# Side-chain replacements in a minibinder against a Gemmata phage tail assembly chaperone

The starting design was a 73-residue helical minibinder, modelled with its second and third helices against a phage tail assembly chaperone from Gemmata.

Target sequence, possibly a single domain: MTKDDVLRAARGKPVPFEFDGFTCLLRPLSYGERQELFAWGREHAQEQGSGLALQGRLVLMALCDETGVALLEPTDLNQFGGPLVDAIALEITRRNGLDGQGSGEPGKGQSPTTPS

Starting binder: MKIEKLREKAKEILKERGIKLTPDITANINFRVFFFYGDDDDDDDDDEEIERKAEAVVDVFLKDKGLAKEEEQ

Backbone model:
């Protein structure tokens, strides 16, 4: 098993998603991608349109071919309907445990240190 | 725990604004709180700061959905 084989497997398996006749493959967000999204989100937290931009960034990162390579460029999303982008972004959020639905959510735990 | 308090406050504000909390909206707001403030691991100092951040997230969300007409007056 080569390093490339390990990294490809660690990136995660693309899994099909369907919405209203549209189909695509979505893979998990990588550790680095989550860090980039956090950094970006913290910088743009109160900017107009930042929530929509965040959704677009999720789609651009996770929507991929069967080997996990990103398929889309930013301008491609201009062709997508808003409801479709919403649906894809929400599914990515749910698959990565970022939607606050379960007690096992990865982002649930704050540092158990330092009381107020 | 700060993120959970923010998520709960944001949902409370949405309800005050007359927004029905569907599962999709709930997931959307929870996701936004997570990326906008989830990396901020500071202690939750007071409720005023939590409320301000929650209102900011809600305001951005409503603008994105075209539901925040009242602010633009």

All structures and binding effects here are computed predictions, not measurements.

Binder helix 2 supplied most of the interface, laying F31, F34, F35 and F36 across a largely hydrophobic surface that included target L37, F38, L54, L58 and L98. In the following loop, binder D39 paired with target R42. From helix 3, binder D64 hydrogen-bonded to the backbone of target L52, and binder K65 formed a salt bridge with target D86.

Each variant was built on the best design so far, called the template. Replacements always refer to binder positions.

## A27Y and F36I

Both replacements were in helix 2, where A27 grazed target L90, R94 and D99, and F36 lay against target G41, A45, S50, G51 and L54. Of the two designs, the better predicted binder was the template. The variant could not be placed reliably on the target, so neither crowding by tyrosine nor loss of the phenyl ring could be singled out.

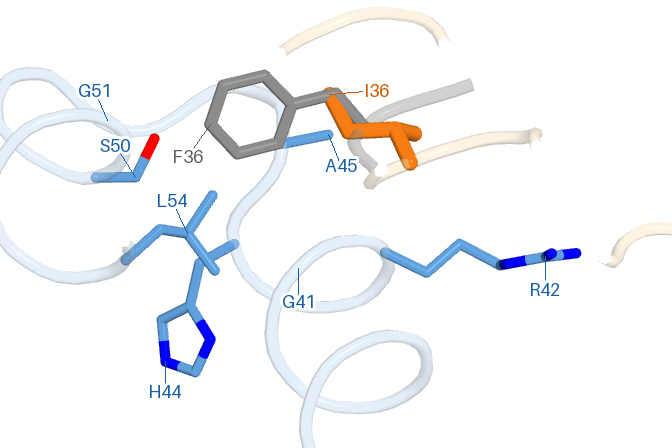
F36I near target G41, A45 and L54, with the old side chain gray, the new one orange and target residues blue. Each close-up shows one of several predicted models, with close polar atoms joined by dashes; the text counts only contacts that most of the models share.

## R7Y and K63I

R7, in helix 1, brushed target L98 and G100, while K63, in helix 3, just reached target Q48. Versus the template, this variant was predicted to be the weaker binder. Its position was uncertain, leaving no contacts to explain the result.

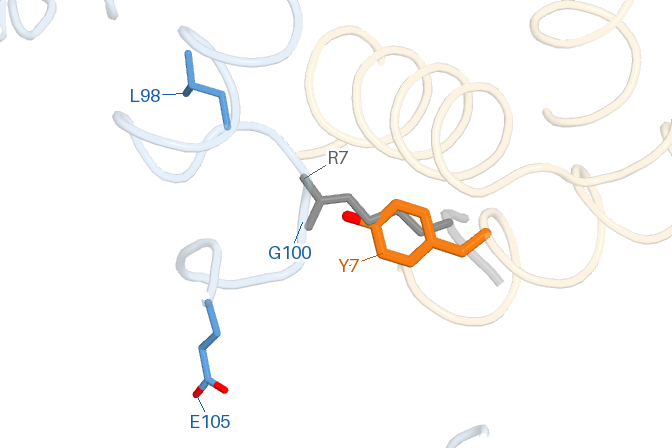
R7Y beside target L98, G100 and E105.

## N30S and K65V

N30, in helix 2, touched target D99 and G100 and hydrogen-bonded to the former's backbone. K65 made the salt bridge to target D86. By the model's reckoning, the variant bound more weakly than the template. No dependable arrangement emerged. Serine may be too short for the hydrogen bond and valine cannot form a salt bridge, so either could have contributed.

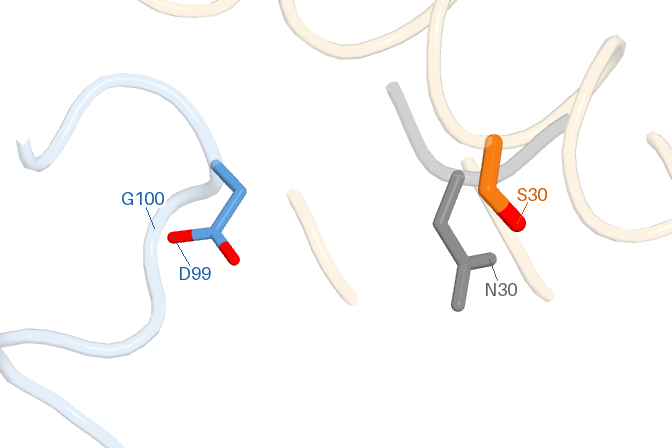
N30S beside target D99 and G100.

## R32K and K63T

R32, in helix 2, rested on target G51 and hydrogen-bonded to target Q55, whereas K63 only skimmed target Q48. The double change hurt predicted binding. Without a trustworthy placement for the variant, the cause stayed open.

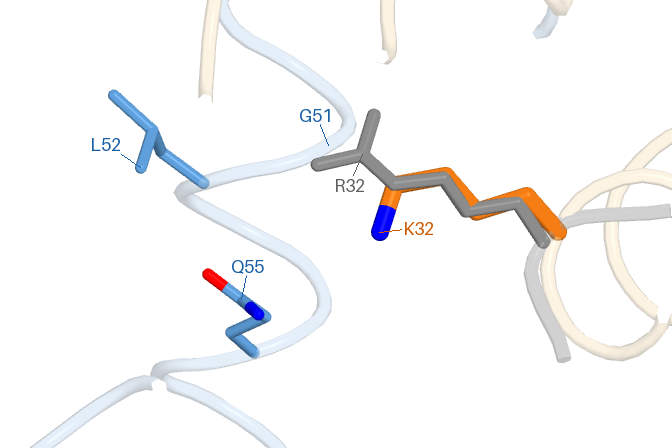
R32K with target G51, L52 and Q55.

## A27K and F34Y

A27 sat at the fringe of target L90, R94 and D99. Two turns along helix 2, F34 leaned on target F38 and L98. The pair was computed to be unfavorable for binding. The model settled on no clear complex. Adding a charge and a hydroxyl near nonpolar surface may have been costly.

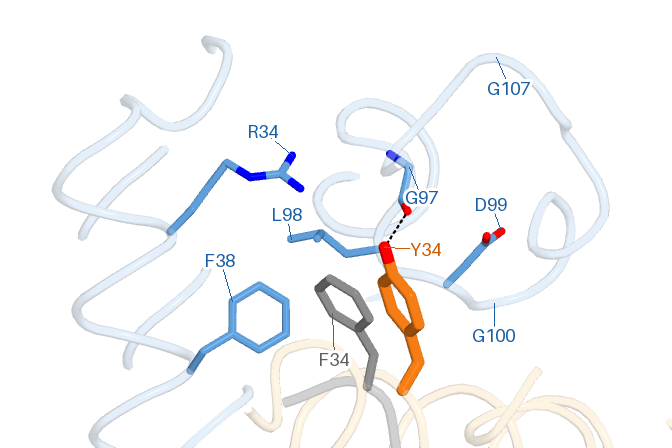
F34Y near target F38 and L98.

## R32Y and F35V

R32 contacted target G51 and Q55, and F35, a turn further along helix 2, spread over target L37, F38, L54 and L98. Between template and variant, the better predicted binder was the variant, which became the new template.

Y32 stayed against target G51 and hydrogen-bonded to the backbone of target L52, while V35 touched only target L54. Elsewhere, binder N28 gained a hydrogen bond to target Q55, binder D64 gained one to the backbone of target G49, and binder K63 settled against target Q48. A smaller residue at 35 may have let both helices seat better, although this variant could not separate the two replacements.

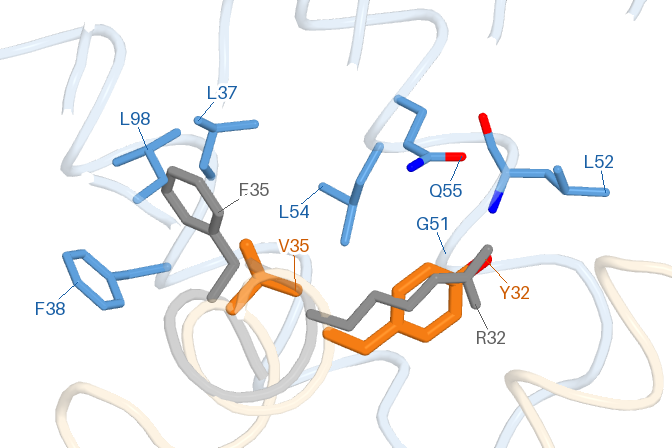
F35V and R32Y among target L37, F38, G51, L52 and L54.

## V35F and A56N

In the new template, V35 touched target L54, and A56, in helix 3, touched target Q46. Against that template, the variant was expected to bind more weakly. F35 reached target L37, F38 and L98 instead, and N56 stayed on target Q46, but binder Y32 lost its hydrogen bond to target L52. The ring may have shifted helix 2, though asparagine could also have played a part.

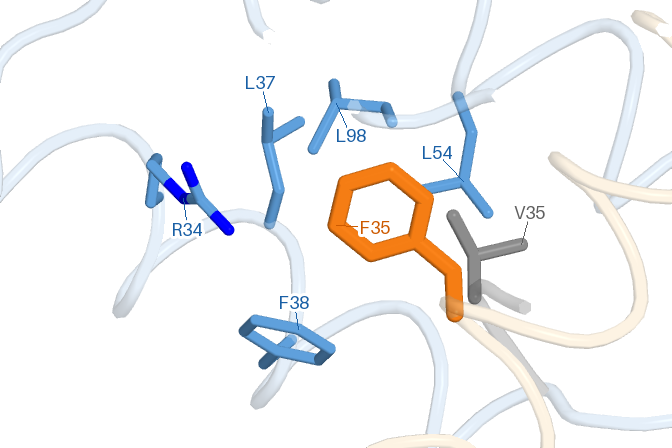
V35F with target L37, F38, L54 and L98.

## D64E and K65H

D64 hydrogen-bonded to the backbone of target G49, G51 and L52. Its neighbor K65 had a hydrogen bond to target Q55 as well as the bridge to target D86. The model judged the variant a weaker binder than the template.

E64 added a bond to the backbone of target S50, and H65 kept target Q55, but the salt bridge disappeared. Binder F31 also left target Q55, and binder Y32 lost its backbone bond. Histidine is short and mostly uncharged, so the missing charge pair was a plausible cause.

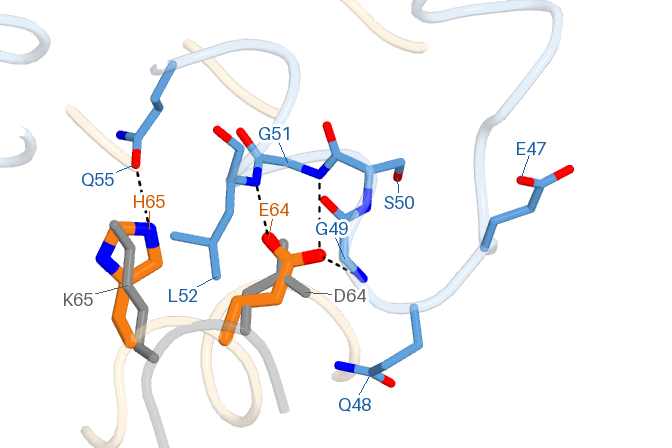
D64E and K65H by target G49, S50, G51, L52 and Q55.

## V35F

Here the only replacement was at V35, which rested against target L54. The change hurt binding in the prediction. F35 covered target L37, F38, G41 and L54, while binder R7 lost a hydrogen bond to the backbone of target L98. This isolated a preference for valine in this template. Phenylalanine touched more of the target, but its bulk probably compromised the fit elsewhere.

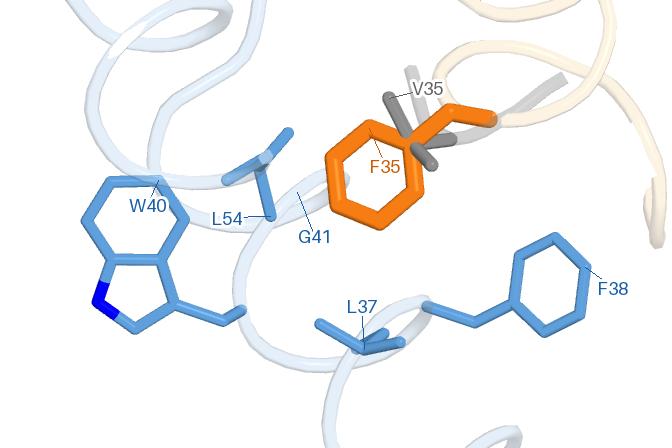
V35F among target L37, F38, G41 and L54.

## V35F and D39G

V35 lay on target L54, while loop residue D39 touched target F38 and hydrogen-bonded through its own backbone to target R42. The combination was predicted to be unfavorable.

F35 regained its broad hydrophobic contact, but G39 hardly reached target R42. Binder R7 and F31 lost their interactions with target L98, and binder F36 left target G41. That again suggested a ring disturbing its neighbors, perhaps compounded by a more flexible loop.

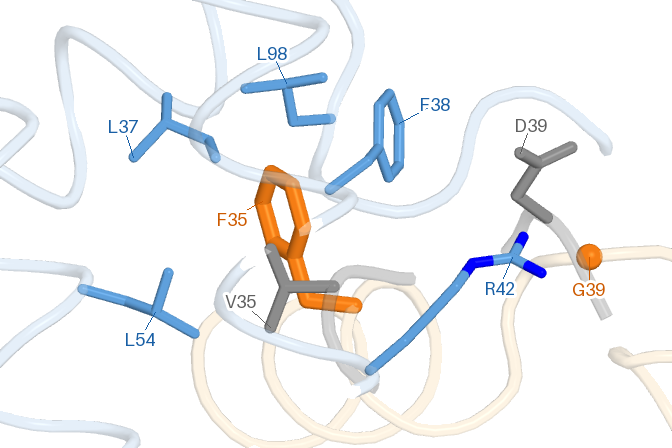
V35F and D39G near target F38, R42, L54 and L98.

## K65H

K65, the partner of target Q55 and D86, was replaced on its own. Of the two designs, the model preferred the template as a binder. H65 made only glancing contact with target L52, Q55 and D86, and binder Y32 lost its bond to target L52. Lysine's reach and charge seemed to matter, and histidine alone could have explained the earlier result with D64E.

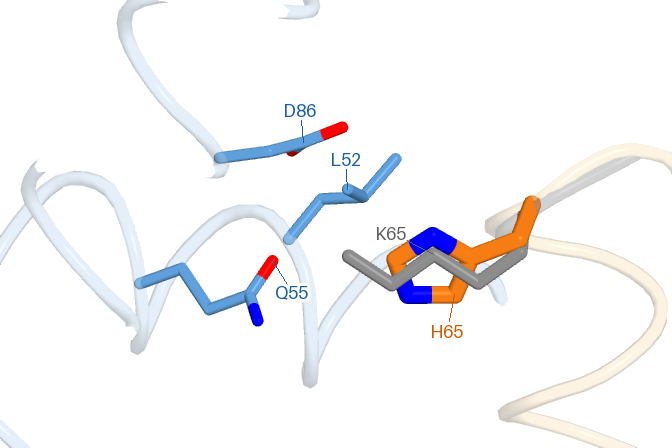
K65H with target L52, Q55 and D86.

## A27Q and K65Q

In this template A27 sat against target D99, and K65 engaged target Q55 and D86. Versus the template, the variant was predicted to be a far weaker binder. It had no reliable bound position. Neutral glutamine cannot replace the salt bridge, and a longer residue at 27 may have added crowding, but their shares were unknown.

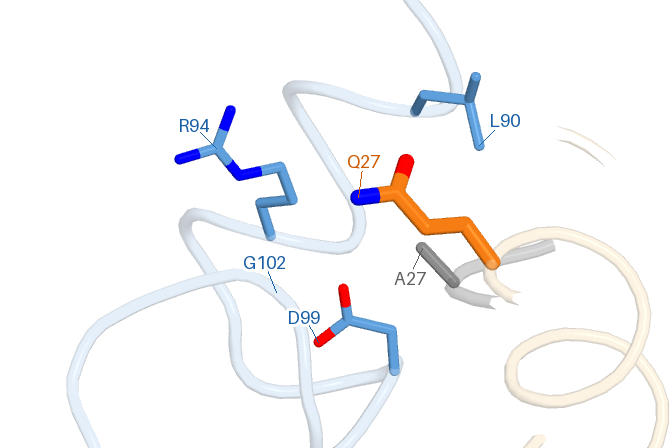
A27Q near target L90, R94 and D99.

## D24E and F36Y

D24, early in helix 2, touched target L90 and formed a salt bridge with target R94. F36 covered target G41, A45, S50 and L54. By the model's reckoning, the variant bound about as well as the template, which was retained.

E24 kept target L90 but lost the bridge. Y36 stayed on target G41 and A45 and hydrogen-bonded to target S50 and the backbone of target G51. Gains and losses may have cancelled, or neither mattered much.

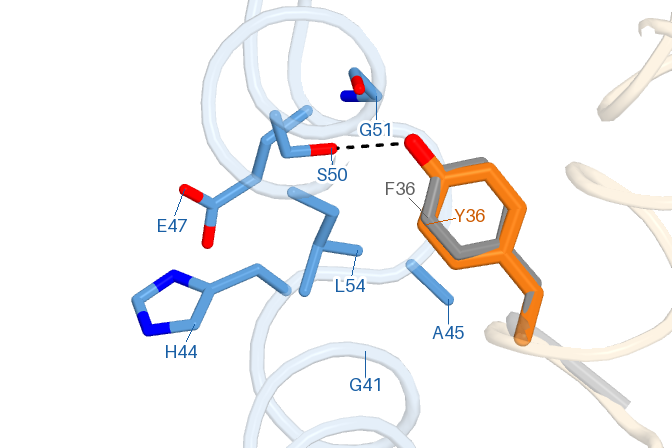
F36Y beside target G41, A45, S50 and G51.

## F31L and Y32H

F31 nestled among target L54, Q55, L58, T93 and L98, and Y32 contacted target G51 and the backbone of target L52. The change was roughly neutral for predicted binding and was not carried forward.

L31 kept all those partners except target Q55, and H32 lay against target G51 and L54. Binder V35 picked up target L37, and binder F36 reached target W40 and H44. However, binder N28 and K65 lost their bonds to target Q55, and binder K63 left target Q48. Extra packing may have offset the lost polar contacts.

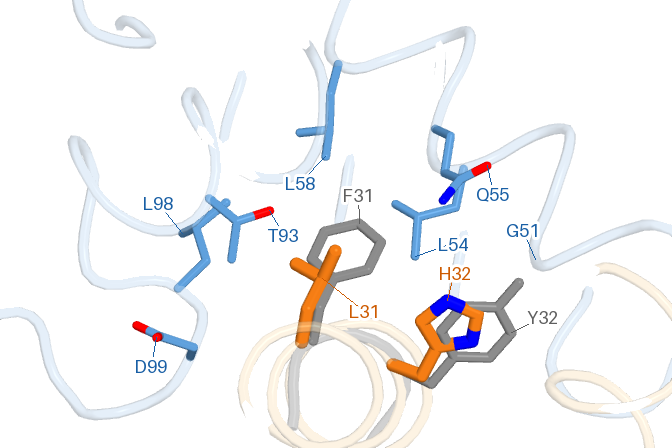
F31L and Y32H among target G51, L54, L58, T93 and L98.

## E4L and V60A

E4, in helix 1, had no consistent target contact, and V60, in helix 3, rested on target Q46. The pair was modelled as unfavorable for binding. Neither new residue held a contact, binder F31 left target Q55, and binder K63 left target Q48. Trimming position 60 probably removed some support for helix 3, though an indirect effect of E4L remained possible.

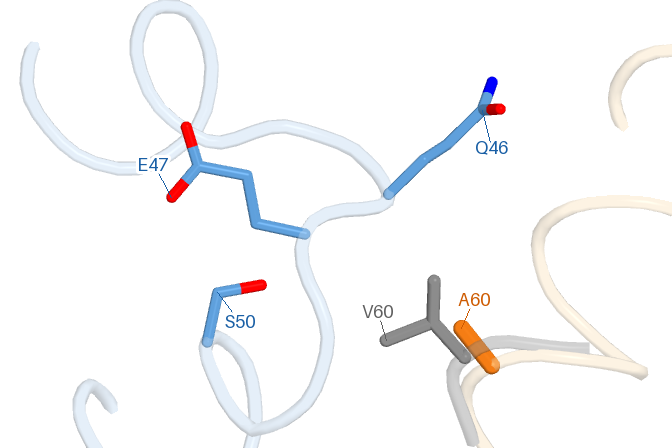
V60A near target Q46, E47 and S50.

## V60K and D64E

V60 touched target Q46, and D64, a turn away, bonded to the backbone of target G49, G51 and L52. Of the two designs, the better predicted binder was the variant, and it became the template.

K60 hydrogen-bonded to target S50 and the backbone of target A45 and E47. E64 bonded along the backbone of target G49, S50, G51 and L52. Binder F36 gained target G51 and binder K65 gained target L52, while binder Y32 lost its backbone bond and binder A56 left target Q46.

Lysine can donate to exposed carbonyls in a loop, and a carboxylate suits the free amide groups at the start of a helix. The pair probably satisfied both features of the target, but neither replacement was tested alone.

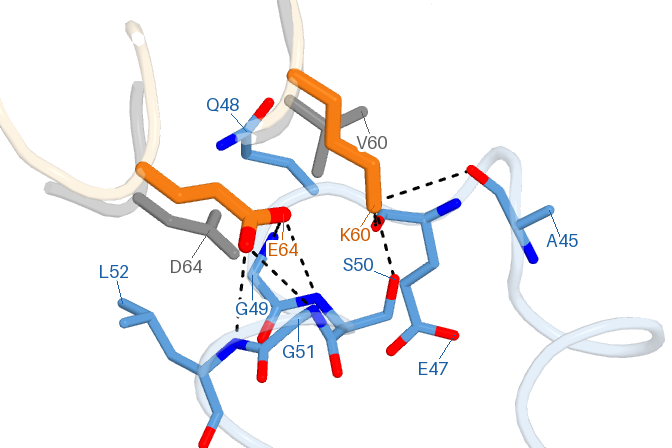
D64E and V60K along target A45, E47, G49, S50, G51 and L52.

## K65Y

K65 now lay against target L52, hydrogen-bonded to target Q55 and paired with target D86. Compared with the template, the variant was expected to bind far more weakly. Y65 preserved the first two interactions but not the salt bridge, and the backbone of binder P23 lost a hydrogen bond to target R94. As with histidine, the likeliest explanation was the missing positive charge.

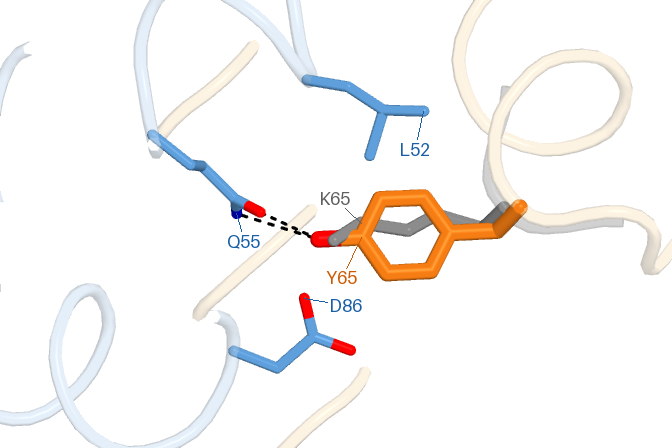
K65Y with target L52, Q55 and D86.

## A27G and V35F

A27 rested on target D99, and V35 on target L54. The model rated the variant a weaker binder than the template. G27 merely grazed target L90, while F35 covered target L37, F38, L54 and L98. Binder P23 lost its bond to target R94, and binder F31 left target L98. Bulk at 35 was again a suspect, and glycine may also have loosened the helix.

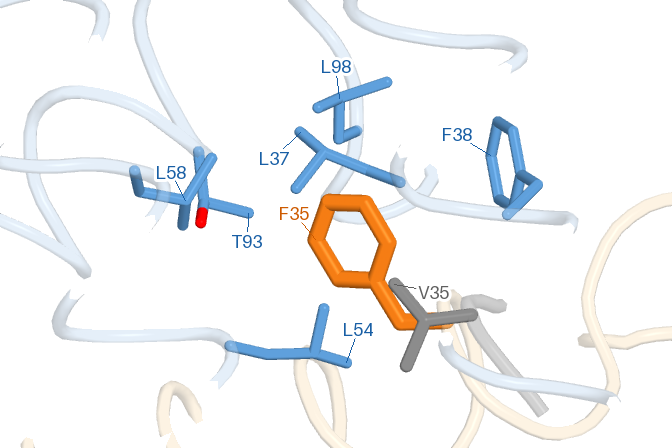
V35F amid target L37, F38, L54 and L98.

## F34I

F34, in helix 2, lay against target F38 and L98. The change helped predicted binding and was kept. I34 held the same partners, neighboring V35 gained target L37, and binder R7 formed a salt bridge with target E105, although binder E4 also came near that like charge. A compact branched side chain probably preserved the hydrophobic contact while allowing closer seating.

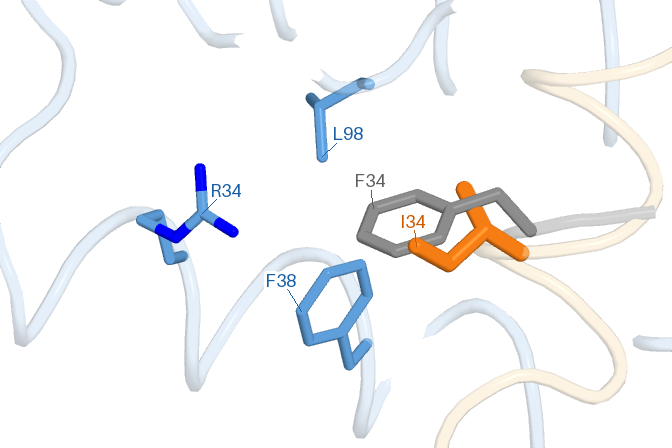
F34I beside target F38 and L98.

## The resulting design

The best design carried R32Y, F34I, V60K, D64E and F35V. It was predicted to bind far better than the start, with a confidently modelled interface.

Final binder: MKIEKLREKAKEILKERGIKLTPDITANINFYVIVFYGDDDDDDDDDEEIERKAEAVVDKFLKEKGLAKEEEQ

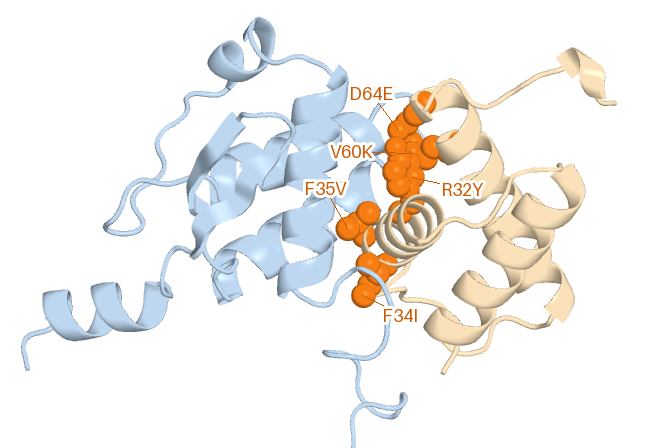
The whole final complex, with the target pale blue, the binder pale orange and side chains that differ from the start as orange spheres.

## What this target wants from a binder

The predictions favored a hydrophobic face on helix 2 with modest bulk in the middle: isoleucine at 34 and valine at 35, facing target L37, F38, L54 and L98. Binder F31, Y32 and F36 flanked them, and leucine, histidine and tyrosine, respectively, were tolerated there in paired replacements. Binder D24, N28 and N30 added polar contacts with target R94, Q55 and D99, though their individual worth was not tested.

On helix 3, the predictions favored long, charged side chains. Binder K60 and E64 together engaged the target backbone between A45 and L52, and binder K65 paired with target D86.

The clearest things to avoid were giving up lysine at binder position 65 and restoring phenylalanine at 35. Every variant that did either was predicted to bind worse, even when the new side chain touched more of the target.